# Nanobody mutants against protein shuttle craft

The target is protein shuttle craft from *Orchesella cincta*; the stretch used may be a single domain of it.

Target sequence: MKPEDYKCKAKCEKLCSLGHPCGAEHACHEPCPDCQTQVVKSLPCHPNHKATLACHDDGINYKCMEITEKELECGHKSEQECHADPKEIVCNELTLKKYPDCGHERYILCFLQTIMVCQKEACRREARRIRKTDE

Starting nanobody, numbered sequentially from its first residue: QVQLVESGGGLVQAGGSLRLSCAASGFTGPIDTSHWYRQAPGKEREWVAAIEWETGEPHYADSVKGRFTISRDNAKNTVYLQMNSLKPEDTAVYYCNVVVRYSRGSLRNYWGQGTQVTVSA

Modelled complex:
Amino acid sequence: MKPEDYKCKAKCEKLCSLGHPCGAEHACHEPCPDCQTQVVKSLPCHPNHKATLACHDDGINYKCMEITEKELECGHKSEQECHADPKEIVCNELTLKKYPDCGHERYILCFLQTIMVCQKEACRREARRIRKTDE
Amino acid sequence: QVQLVESGGGLVQAGGSLRLSCAASGFTGPIDTSHWYRQAPGKEREWVAAIEWETGEPHYADSVKGRFTISRDNAKNTVYLQMNSLKPEDTAVYYCNVVVRYSRGSLRNYWGQGTQVTVSA
Repeated sequence: MKPEDYKCKAKCEKLCSLGHPCGAEHACHEPCPDCQTQVVKSLPCHPNHKATLACHDDGINYKCMEITEKELECGHKSEQECHADPKEIVCNELTLKKYPDCGHERYILCFLQTIMVCQKEACRREARRIRKTDE
Repeated sequence: QVQLVESGGGLVQAGGSLRLSCAASGFTGPIDTSHWYRQAPGKEREWVAAIEWETGEPHYADSVKGRFTISRDNAKNTVYLQMNSLKPEDTAVYYCNVVVRYSRGSLRNYWGQGTQVTVSA
């Protein structure tokens, strides 16, 4: 049995680089474990976004829940959680759609701009009439 | 915290039917719209259907019109997708999206984890 197999196991009095005590029981020559002291830190996404993390934790994998303004692919802006991907945000801004064939106008949700047809009864009646002449 | 729980996916033969559900919870404002999206392997996520929550007005992609029906249950904060006459090209992971209206008019998107739908020939 080698001398290094028998180590004094005492509460470590070493400090981490920020002054937090190790406090762990480990062999005197072994490195201290990661500092687990909980501290308020700035997150990598933005210097004003903060979270309480273990001292050793760099916050790279932390899901930031701060509300931020995002610019969407459609050009509108939306308040969303910081971690949210702007490309995956459905835009529900109300936008004016002007139907060129009939001249009617309606406010519709932005994501409908390329999909929604005119819902005015006169336009719907005319579309039904045209279909009947094709039968 | 907001949770969206999707269910109802699975394996089905062509011509068959499945009903997807998405139960939403953990938010304080009303739902504004709910959506179903899908993503087939190697393809971009595509929009399938939406429902405007207050009116119940549905909207569909051309590829699913007449085969799929979106609906919602206000009391349960649950959106459904009834999928009939399924085709192999409907095979994808189906994602629920819910847009919630918060105080001061803020609109926030939430996504589910997805449920697999596989349609065999």

Every structure and every outcome below was computed; they reflect how good the interface was predicted to be, and no experiment stands behind them.

## The CDR3 loop and His59

The first mutant, p.Arg101Leu/p.Tyr102Arg, was compared with the starting design, which was the current lead. It was strongly disfavored by the calculation, so the lead stood. Both residues sit in the binder's CDR3, and neither had a steady contact with the target. The mutant could not be placed reliably, and the contacts do not explain so large a loss.

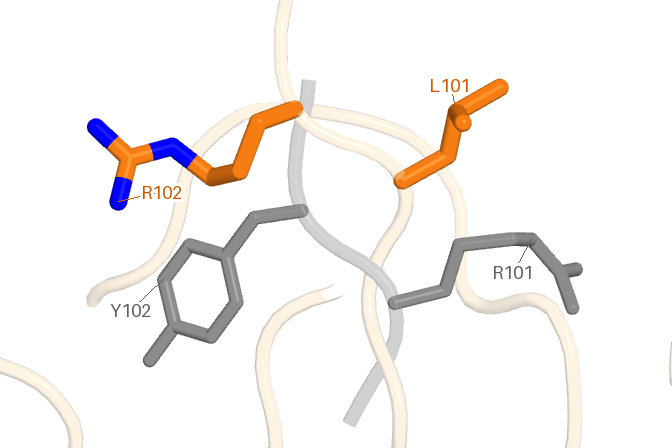
Close-up of p.Arg101Leu and p.Tyr102Arg, old side chains gray and new ones orange; no target residue (blue) is close enough to be drawn. The close-ups each come from a single predicted structure, whose polar contacts are dashed; the text goes by what most predictions agree on, which may be fewer bonds.

The next mutant carried p.His59Ala in CDR2 and p.Arg108Phe in CDR3. It was predicted to weaken binding, and the lead was kept. His59 had packed against target Leu112 and Met116, and Arg108 against target Ile67. No dependable pose came back, but alanine's smaller side chain probably covered less of Leu112 and Met116. The two effects were not separated.

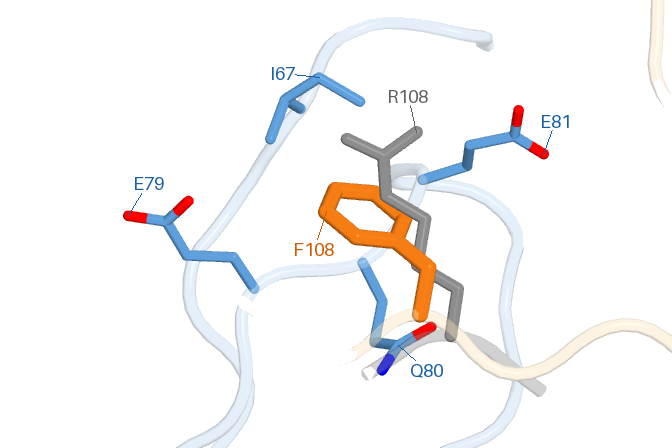
Close-up of p.Arg108Phe near target Ile67, Glu79, Gln80 and Glu81.

Two CDR3 replacements followed, p.Asn97Asp/p.Asn109Leu. Computed binding went down sharply and the lead did not change. Asn97 had only grazed target Val90. Asn109 did more: its backbone hydrogen-bonded to Gln80, its side chain hydrogen-bonded to the backbone of Val90, and it packed against Ile89 and Val90. Leucine's side chain cannot hydrogen-bond, which may account for part of the loss, though the model was too uncertain to show new contacts.

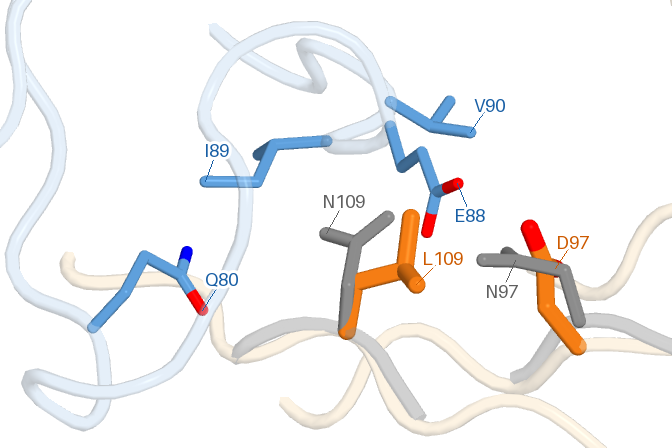
Close-up of p.Asn97Asp and p.Asn109Leu, laid onto the earlier pose, with target Gln80, Glu88, Ile89 and Val90.

The fourth mutant, p.Arg101Leu/p.Asn109Tyr, also changed CDR3. It was strongly favored by the calculation and became the current lead. Leu101 now packed against target Arg131. Tyr109 packed against Ser78, Ile89 and Asn92, paired backbone to backbone with Glu79, and hydrogen-bonded through its side chain to the backbone of Asn92. The whole pose shifted. Binder His35 gained a hydrogen bond to Asn92, and binder Tyr37 gained packing on Ile89 and a hydrogen bond to the backbone of Val90, while Asp32 lost its bond to Asn92. Tyrosine's larger, aromatic side chain likely helped, but the pair was not split.

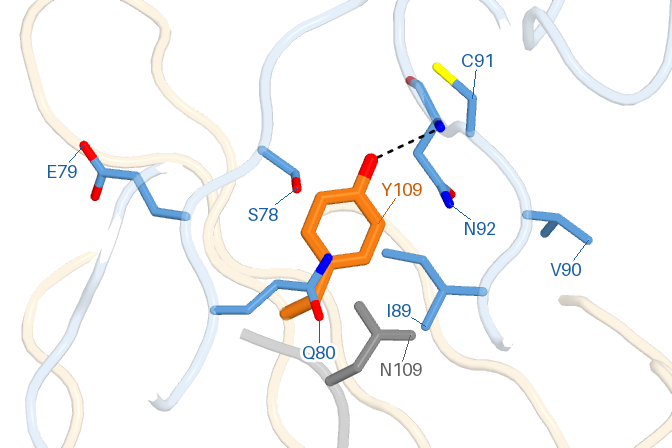
Close-up of p.Asn109Tyr with target Ser78, Glu79, Gln80, Ile89, Val90, Cys91 and Asn92.

## CDR2 and the end of CDR3

Tested on the new lead, p.Glu54Ile/p.Leu107Ile paired a CDR2 replacement with one in CDR3. It was predicted to weaken binding severely, and the lead stayed. Glu54 had no steady target contact. Leu107 paired backbone to backbone with target Glu79 and packed against Asn92 and Glu93. The mutant had no reliable pose. Since leucine and isoleucine match in size and polarity, the known contacts offer no simple reason.

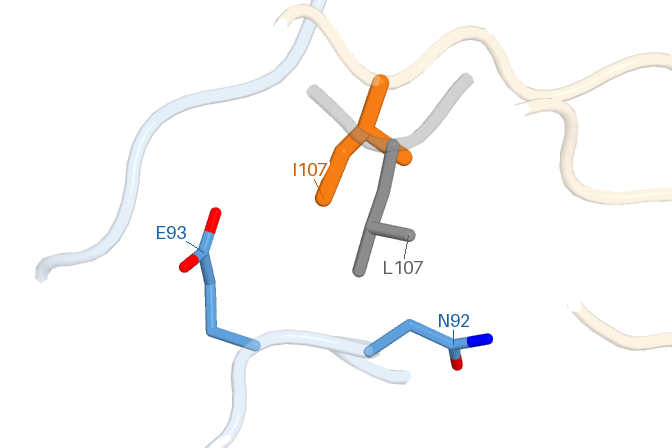
Close-up of p.Leu107Ile with target Asn92 and Glu93.

The mutant p.Glu52Leu/p.Tyr110Asn again touched both loops. The calculation disfavored it by a wide margin, leaving the lead in place. In CDR2, Glu52 had packed against target Leu109; in CDR3, Tyr110 had packed against target Glu81. Asparagine is smaller than tyrosine and has no ring, so it may have covered Glu81 less well. The uncertain model could not confirm this or clear the leucine at 52.

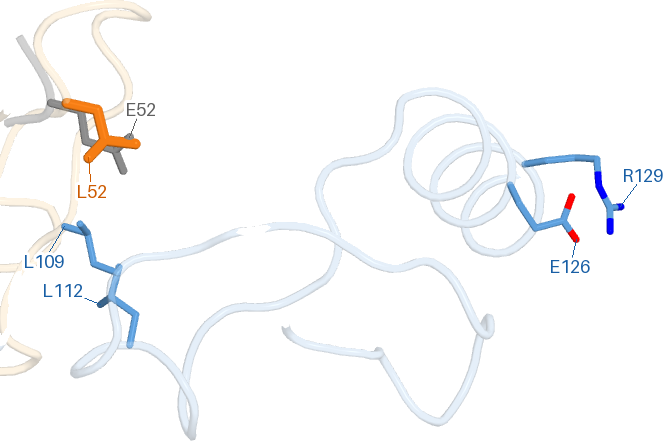
Close-up of p.Glu52Leu with target Leu109, Leu112, Glu126 and Arg129.

## CDR3 from residue 101 to 109, with Thr33 and Glu54

Next came p.Thr33Tyr in CDR1 together with p.Tyr109Asn in CDR3. Computed binding fell steeply and the lead was retained. Thr33 had hydrogen-bonded to target Asn92 and packed against Leu109, while Tyr109 held its contacts with Ser78, Glu79, Ile89 and Asn92. Asparagine lacks tyrosine's aromatic bulk, a plausible part of the loss. The bulkier residue at 33 may also have mattered, but no trustworthy placement was obtained.

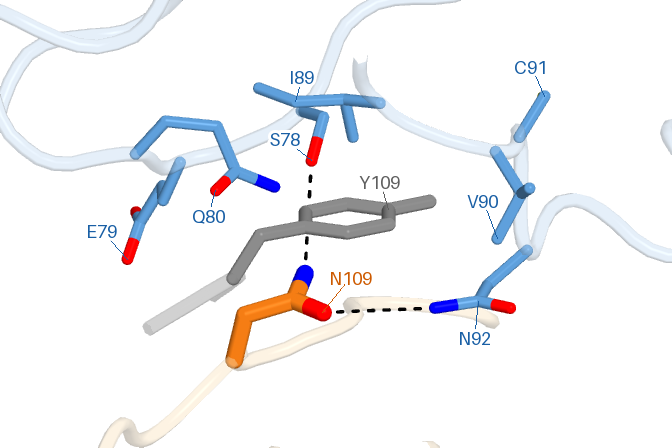
Close-up of p.Tyr109Asn with target Ser78, Glu79, Gln80, Ile89, Val90, Cys91 and Asn92.

The mutant p.Glu54Pro/p.Tyr102Arg joined a CDR2 replacement to one in CDR3. It was predicted to strengthen binding, a clear gain though not a large one, and took over as the current lead. Neither original residue had a steady target contact; Pro54 made none either, and Arg102 only brushed Glu79. Elsewhere, binder His35 gained packing on Asn92 and binder Ser106 a hydrogen bond to Glu79. These contacts do not show which replacement helped. Notably, Leu101 and Arg102, a losing pair in the starting design, now sat together in the lead.

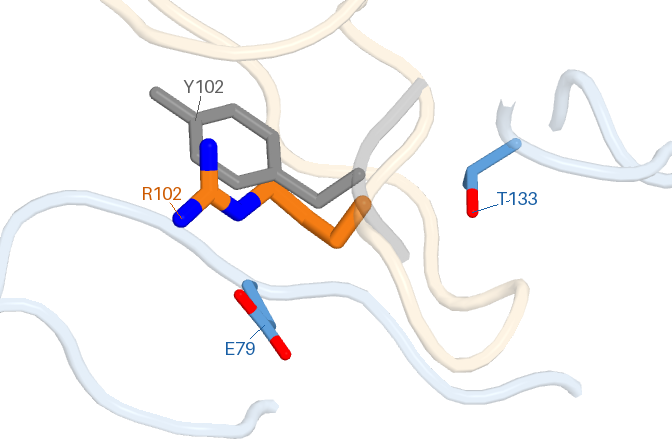
Close-up of p.Tyr102Arg with target Glu79 and Thr133.

Both changes in p.Ser106Ile/p.Tyr109Asn lay in CDR3. This mutant was heavily disfavored, and the lead held. Ser106 had hydrogen-bonded to target Glu79, which isoleucine's nonpolar side chain cannot do, and the tyrosine's aromatic surface was lost again. Either could have contributed; the pose was too unsure to tell.

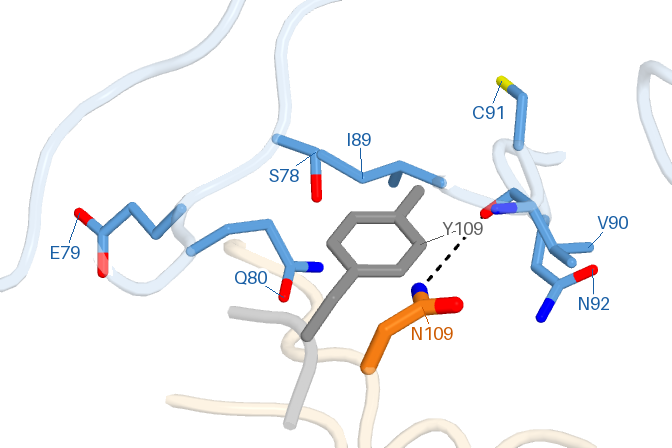
Close-up of p.Tyr109Asn, made alongside p.Ser106Ile, with target Ser78, Glu79, Gln80, Ile89, Val90, Cys91 and Asn92.

The mutant p.Leu101Arg/p.Tyr109Asn restored the starting residue at both CDR3 positions. It was predicted to bind far more weakly, so the lead was unchanged. Leu101 had no steady target contact in this lead, whereas Tyr109 had many, so losing the tyrosine is the likelier cause. That remains an inference, because the two changed together and no firm pose emerged.

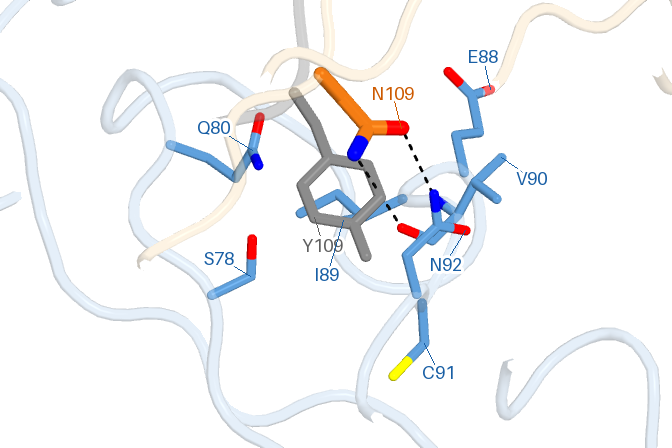
Close-up of p.Tyr109Asn, made alongside p.Leu101Arg, with target Ser78, Gln80, Glu88, Ile89, Val90, Cys91 and Asn92.

## CDR2 residues 50 and 52 beside CDR3

In p.Ala50Val/p.Ser106Thr, one replacement fell in CDR2 and the other in CDR3. Computed binding was essentially unchanged, and the lead was kept. Ala50 had only skimmed target Phe111, while Val50 packed against both Leu109 and Phe111. Thr106, in turn, only skimmed Glu79 where Ser106 had hydrogen-bonded to it. The added nonpolar contact may have offset the lost bond.

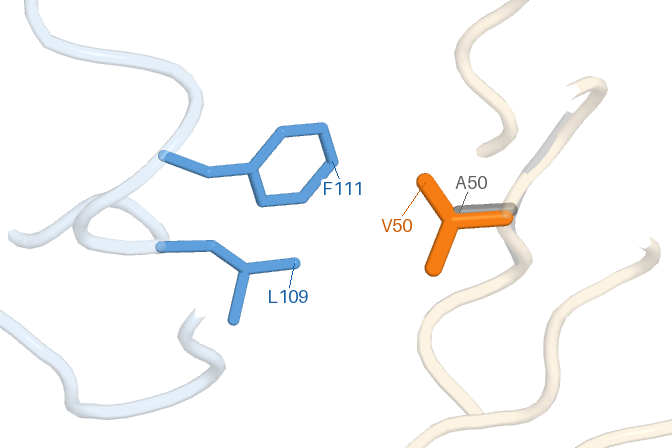
Close-up of p.Ala50Val with target Leu109 and Phe111.

The mutant p.Glu52Tyr/p.Leu107Thr returned to two positions already changed. It was strongly disfavored, and the lead remained. Tyr52 made only slight contact with target Leu94 and Leu109, where Glu52 had packed on Leu109. Thr107 kept the backbone pairing with Glu79 but lost the packing on Asn92 and Glu93, perhaps because threonine is smaller and more polar than leucine. Binder Arg45 also lost its salt bridge with Glu88, and Ser106 its bond to Glu79.

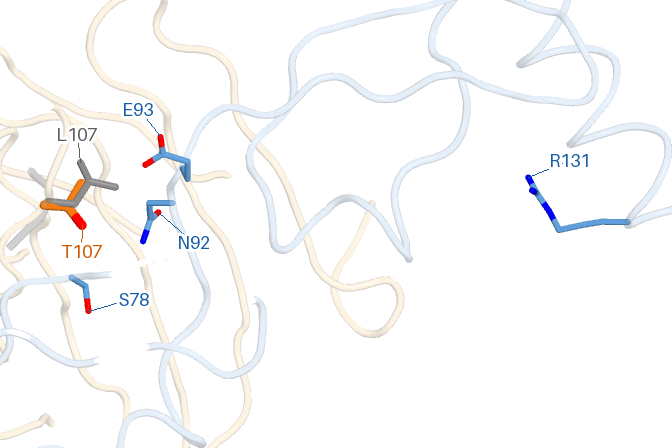
Close-up of p.Leu107Thr with target Ser78, Asn92, Glu93 and Arg131.

## CDR1, CDR2 and CDR3 around position 109

With p.Asn97Leu/p.Tyr109Gln, both in CDR3, computed binding dropped dramatically and the lead stood. Asn97 had scarcely touched target Ile89. Glutamine is polar but has no aromatic ring, so it probably could not replace Tyr109's packing on Ser78, Ile89 and Asn92. The model settled on no clear pose.

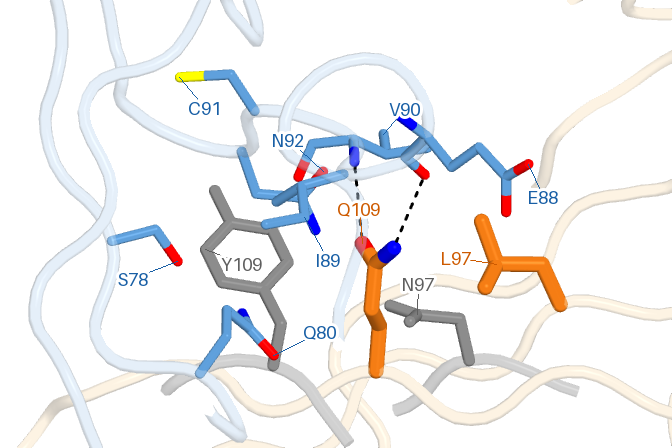
Close-up of p.Asn97Leu and p.Tyr109Gln with target Ser78, Gln80, Glu88, Ile89, Val90, Cys91 and Asn92.

The mutant p.Thr28Pro/p.Arg102Leu changed CDR1 and CDR3. The calculation rated it level with the lead, which was therefore kept. Position 28 had no steady target contact before or after. Arg102 had grazed target Glu79, and Leu102 grazed Glu79 and Thr133. With so little contact at either site, a small effect is unsurprising, and a positive charge at 102 seems not to be essential.

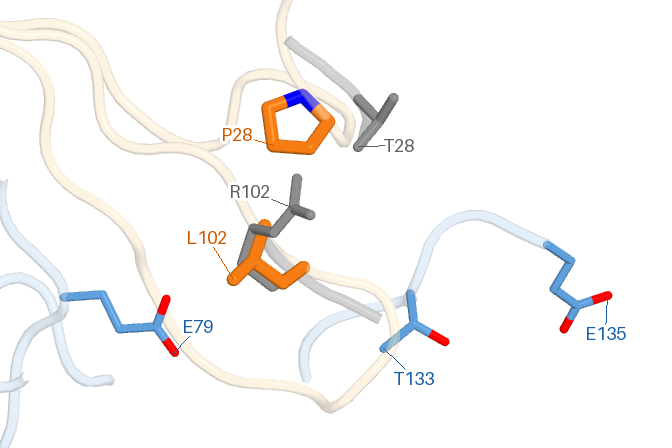
Close-up of p.Thr28Pro and p.Arg102Leu with target Glu79, Thr133 and Glu135.

Another CDR1 and CDR3 pair was p.Asp32Tyr/p.Tyr109Asn. It was predicted to weaken binding greatly, and the lead was not replaced. Tyr32 gained packing on target Leu109, but the pose shifted and Asn109 took up the contacts it had in the starting design: a backbone hydrogen bond to Gln80, a side-chain bond to the backbone of Val90, and packing on Ile89 and Val90. Binder Tyr37 lost its contacts with Ile89 and the Val90 backbone. The smaller asparagine apparently did not support the lead's pose.

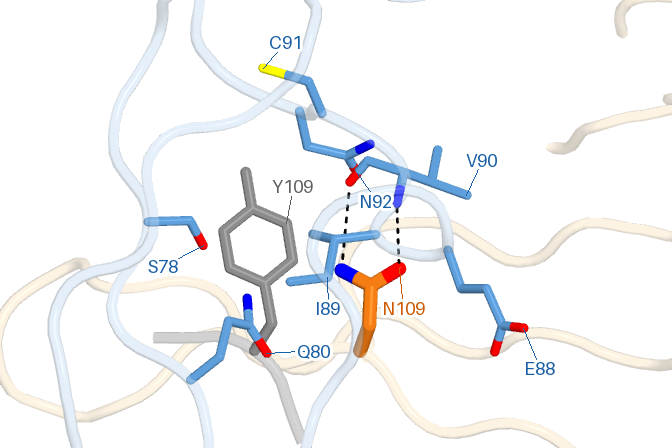
Close-up of p.Tyr109Asn, made alongside p.Asp32Tyr, with target Ser78, Gln80, Glu88, Ile89, Val90, Cys91 and Asn92.

In p.Gly105Arg/p.Tyr109Asn, both CDR3, the outcome was again strongly unfavorable and the lead persisted. Gly105 had no steady target contact. Arginine there is far larger and charged, but with asparagine back at 109 and no dependable pose, its own effect cannot be read.

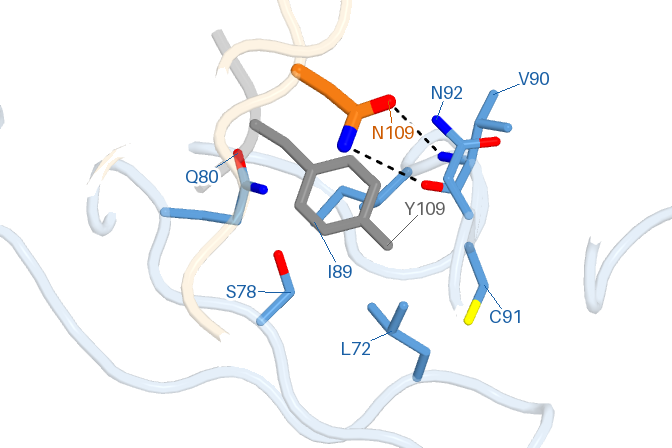
Close-up of p.Tyr109Asn, made alongside p.Gly105Arg, with target Leu72, Ser78, Gln80, Ile89, Val90, Cys91 and Asn92.

The CDR3 mutant p.Arg102Tyr/p.Tyr109Gln was disfavored by a large margin, and the lead stayed. Tyr102 had no steady target contact. Gln109 hydrogen-bonded to target Ser78 and kept the backbone pairing with Glu79, yet the packing on Ile89 and Asn92 was gone, as was the bond to Asn92's backbone. Without an aromatic ring, the backbone pairing was probably not enough. Binder Thr33 also lost its hydrogen bond to Asn92.

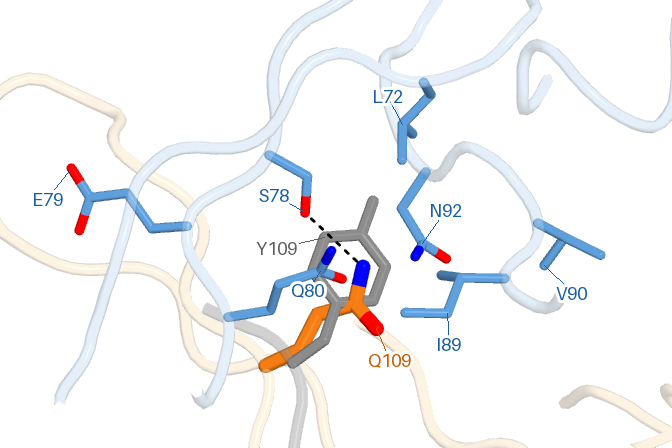
Close-up of p.Tyr109Gln with target Leu72, Ser78, Glu79, Gln80, Ile89, Val90 and Asn92.

The mutant p.Glu52Asp/p.Tyr109Phe changed CDR2 and CDR3. Computed binding went down heavily, and the lead was kept. Phenylalanine keeps the ring but lacks the hydroxyl, so it could not make the side-chain hydrogen bond to the backbone of Asn92. This may explain part of the loss. Aspartate keeps the charge of Glu52 on a shorter side chain, and its share is unknown because no reliable pose was found.

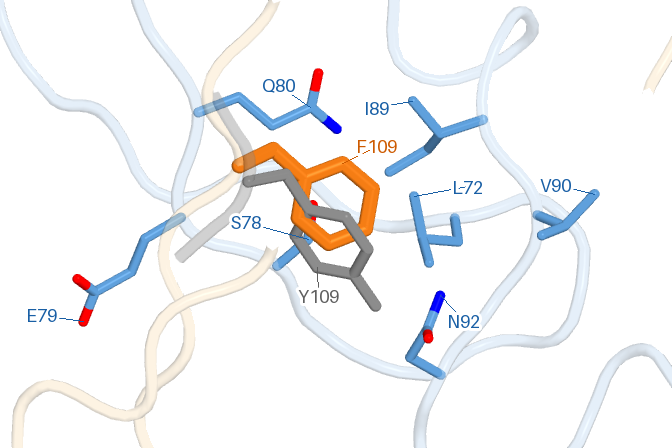
Close-up of p.Tyr109Phe, laid onto the earlier pose, with target Leu72, Ser78, Glu79, Gln80, Ile89, Val90 and Asn92.

## The assembled interface

The best design overall was the lead set by p.Glu54Pro/p.Tyr102Arg. Relative to the starting nanobody it carried p.Glu54Pro/p.Arg101Leu/p.Tyr102Arg/p.Asn109Tyr, and it was predicted to bind far better, with moderate confidence in the modelled interface.

Best design: QVQLVESGGGLVQAGGSLRLSCAASGFTGPIDTSHWYRQAPGKEREWVAAIEWPTGEPHYADSVKGRFTISRDNAKNTVYLQMNSLKPEDTAVYYCNVVVLRSRGSLRYYWGQGTQVTVSA

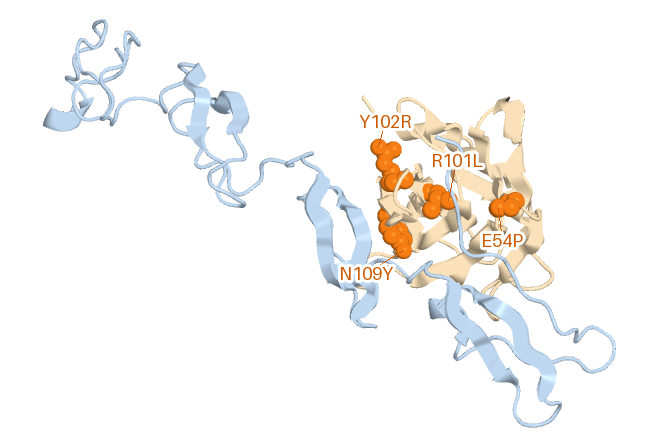
The whole complex, target pale blue and binder pale orange, with the side chains that differ from the start shown as orange spheres.

## What this target wants from a binder

The predictions favor tyrosine at position 109, where an aromatic ring and a hydroxyl meet target Ser78, Ile89 and Asn92. Asparagine, glutamine and phenylalanine all lost heavily there against the lead, as leucine did against the starting design. Every one of those tests included a second replacement, so the case is consistent rather than isolated.

Leucine is favored at 107, beside Asn92 and Glu93; isoleucine and threonine both fared badly, each with a partner. Glutamate is favored at 52, since leucine, tyrosine and aspartate all lost in pairs, although its packing on Leu109 does not fully explain why. His59 against Leu112 and Met116, and Arg108 near Ile67 and Glu79, are best kept on the strength of one joint test. Thr33, which hydrogen-bonds to Asn92, is also a sensible residue to keep.

Charge matching belongs to the modelled interface too: binder Glu57 met target Arg106, and binder Arg45 met target Glu88. Neither binder residue was varied.

Other positions looked more forgiving. Valine at 50 with threonine at 106, and proline at 28 with leucine at 102, left the prediction about level. The calculations advise against giving up the tyrosine at 109, and against judging a replacement apart from its background: Leu101 and Arg102 together lost in the starting design, yet both belong to the best one.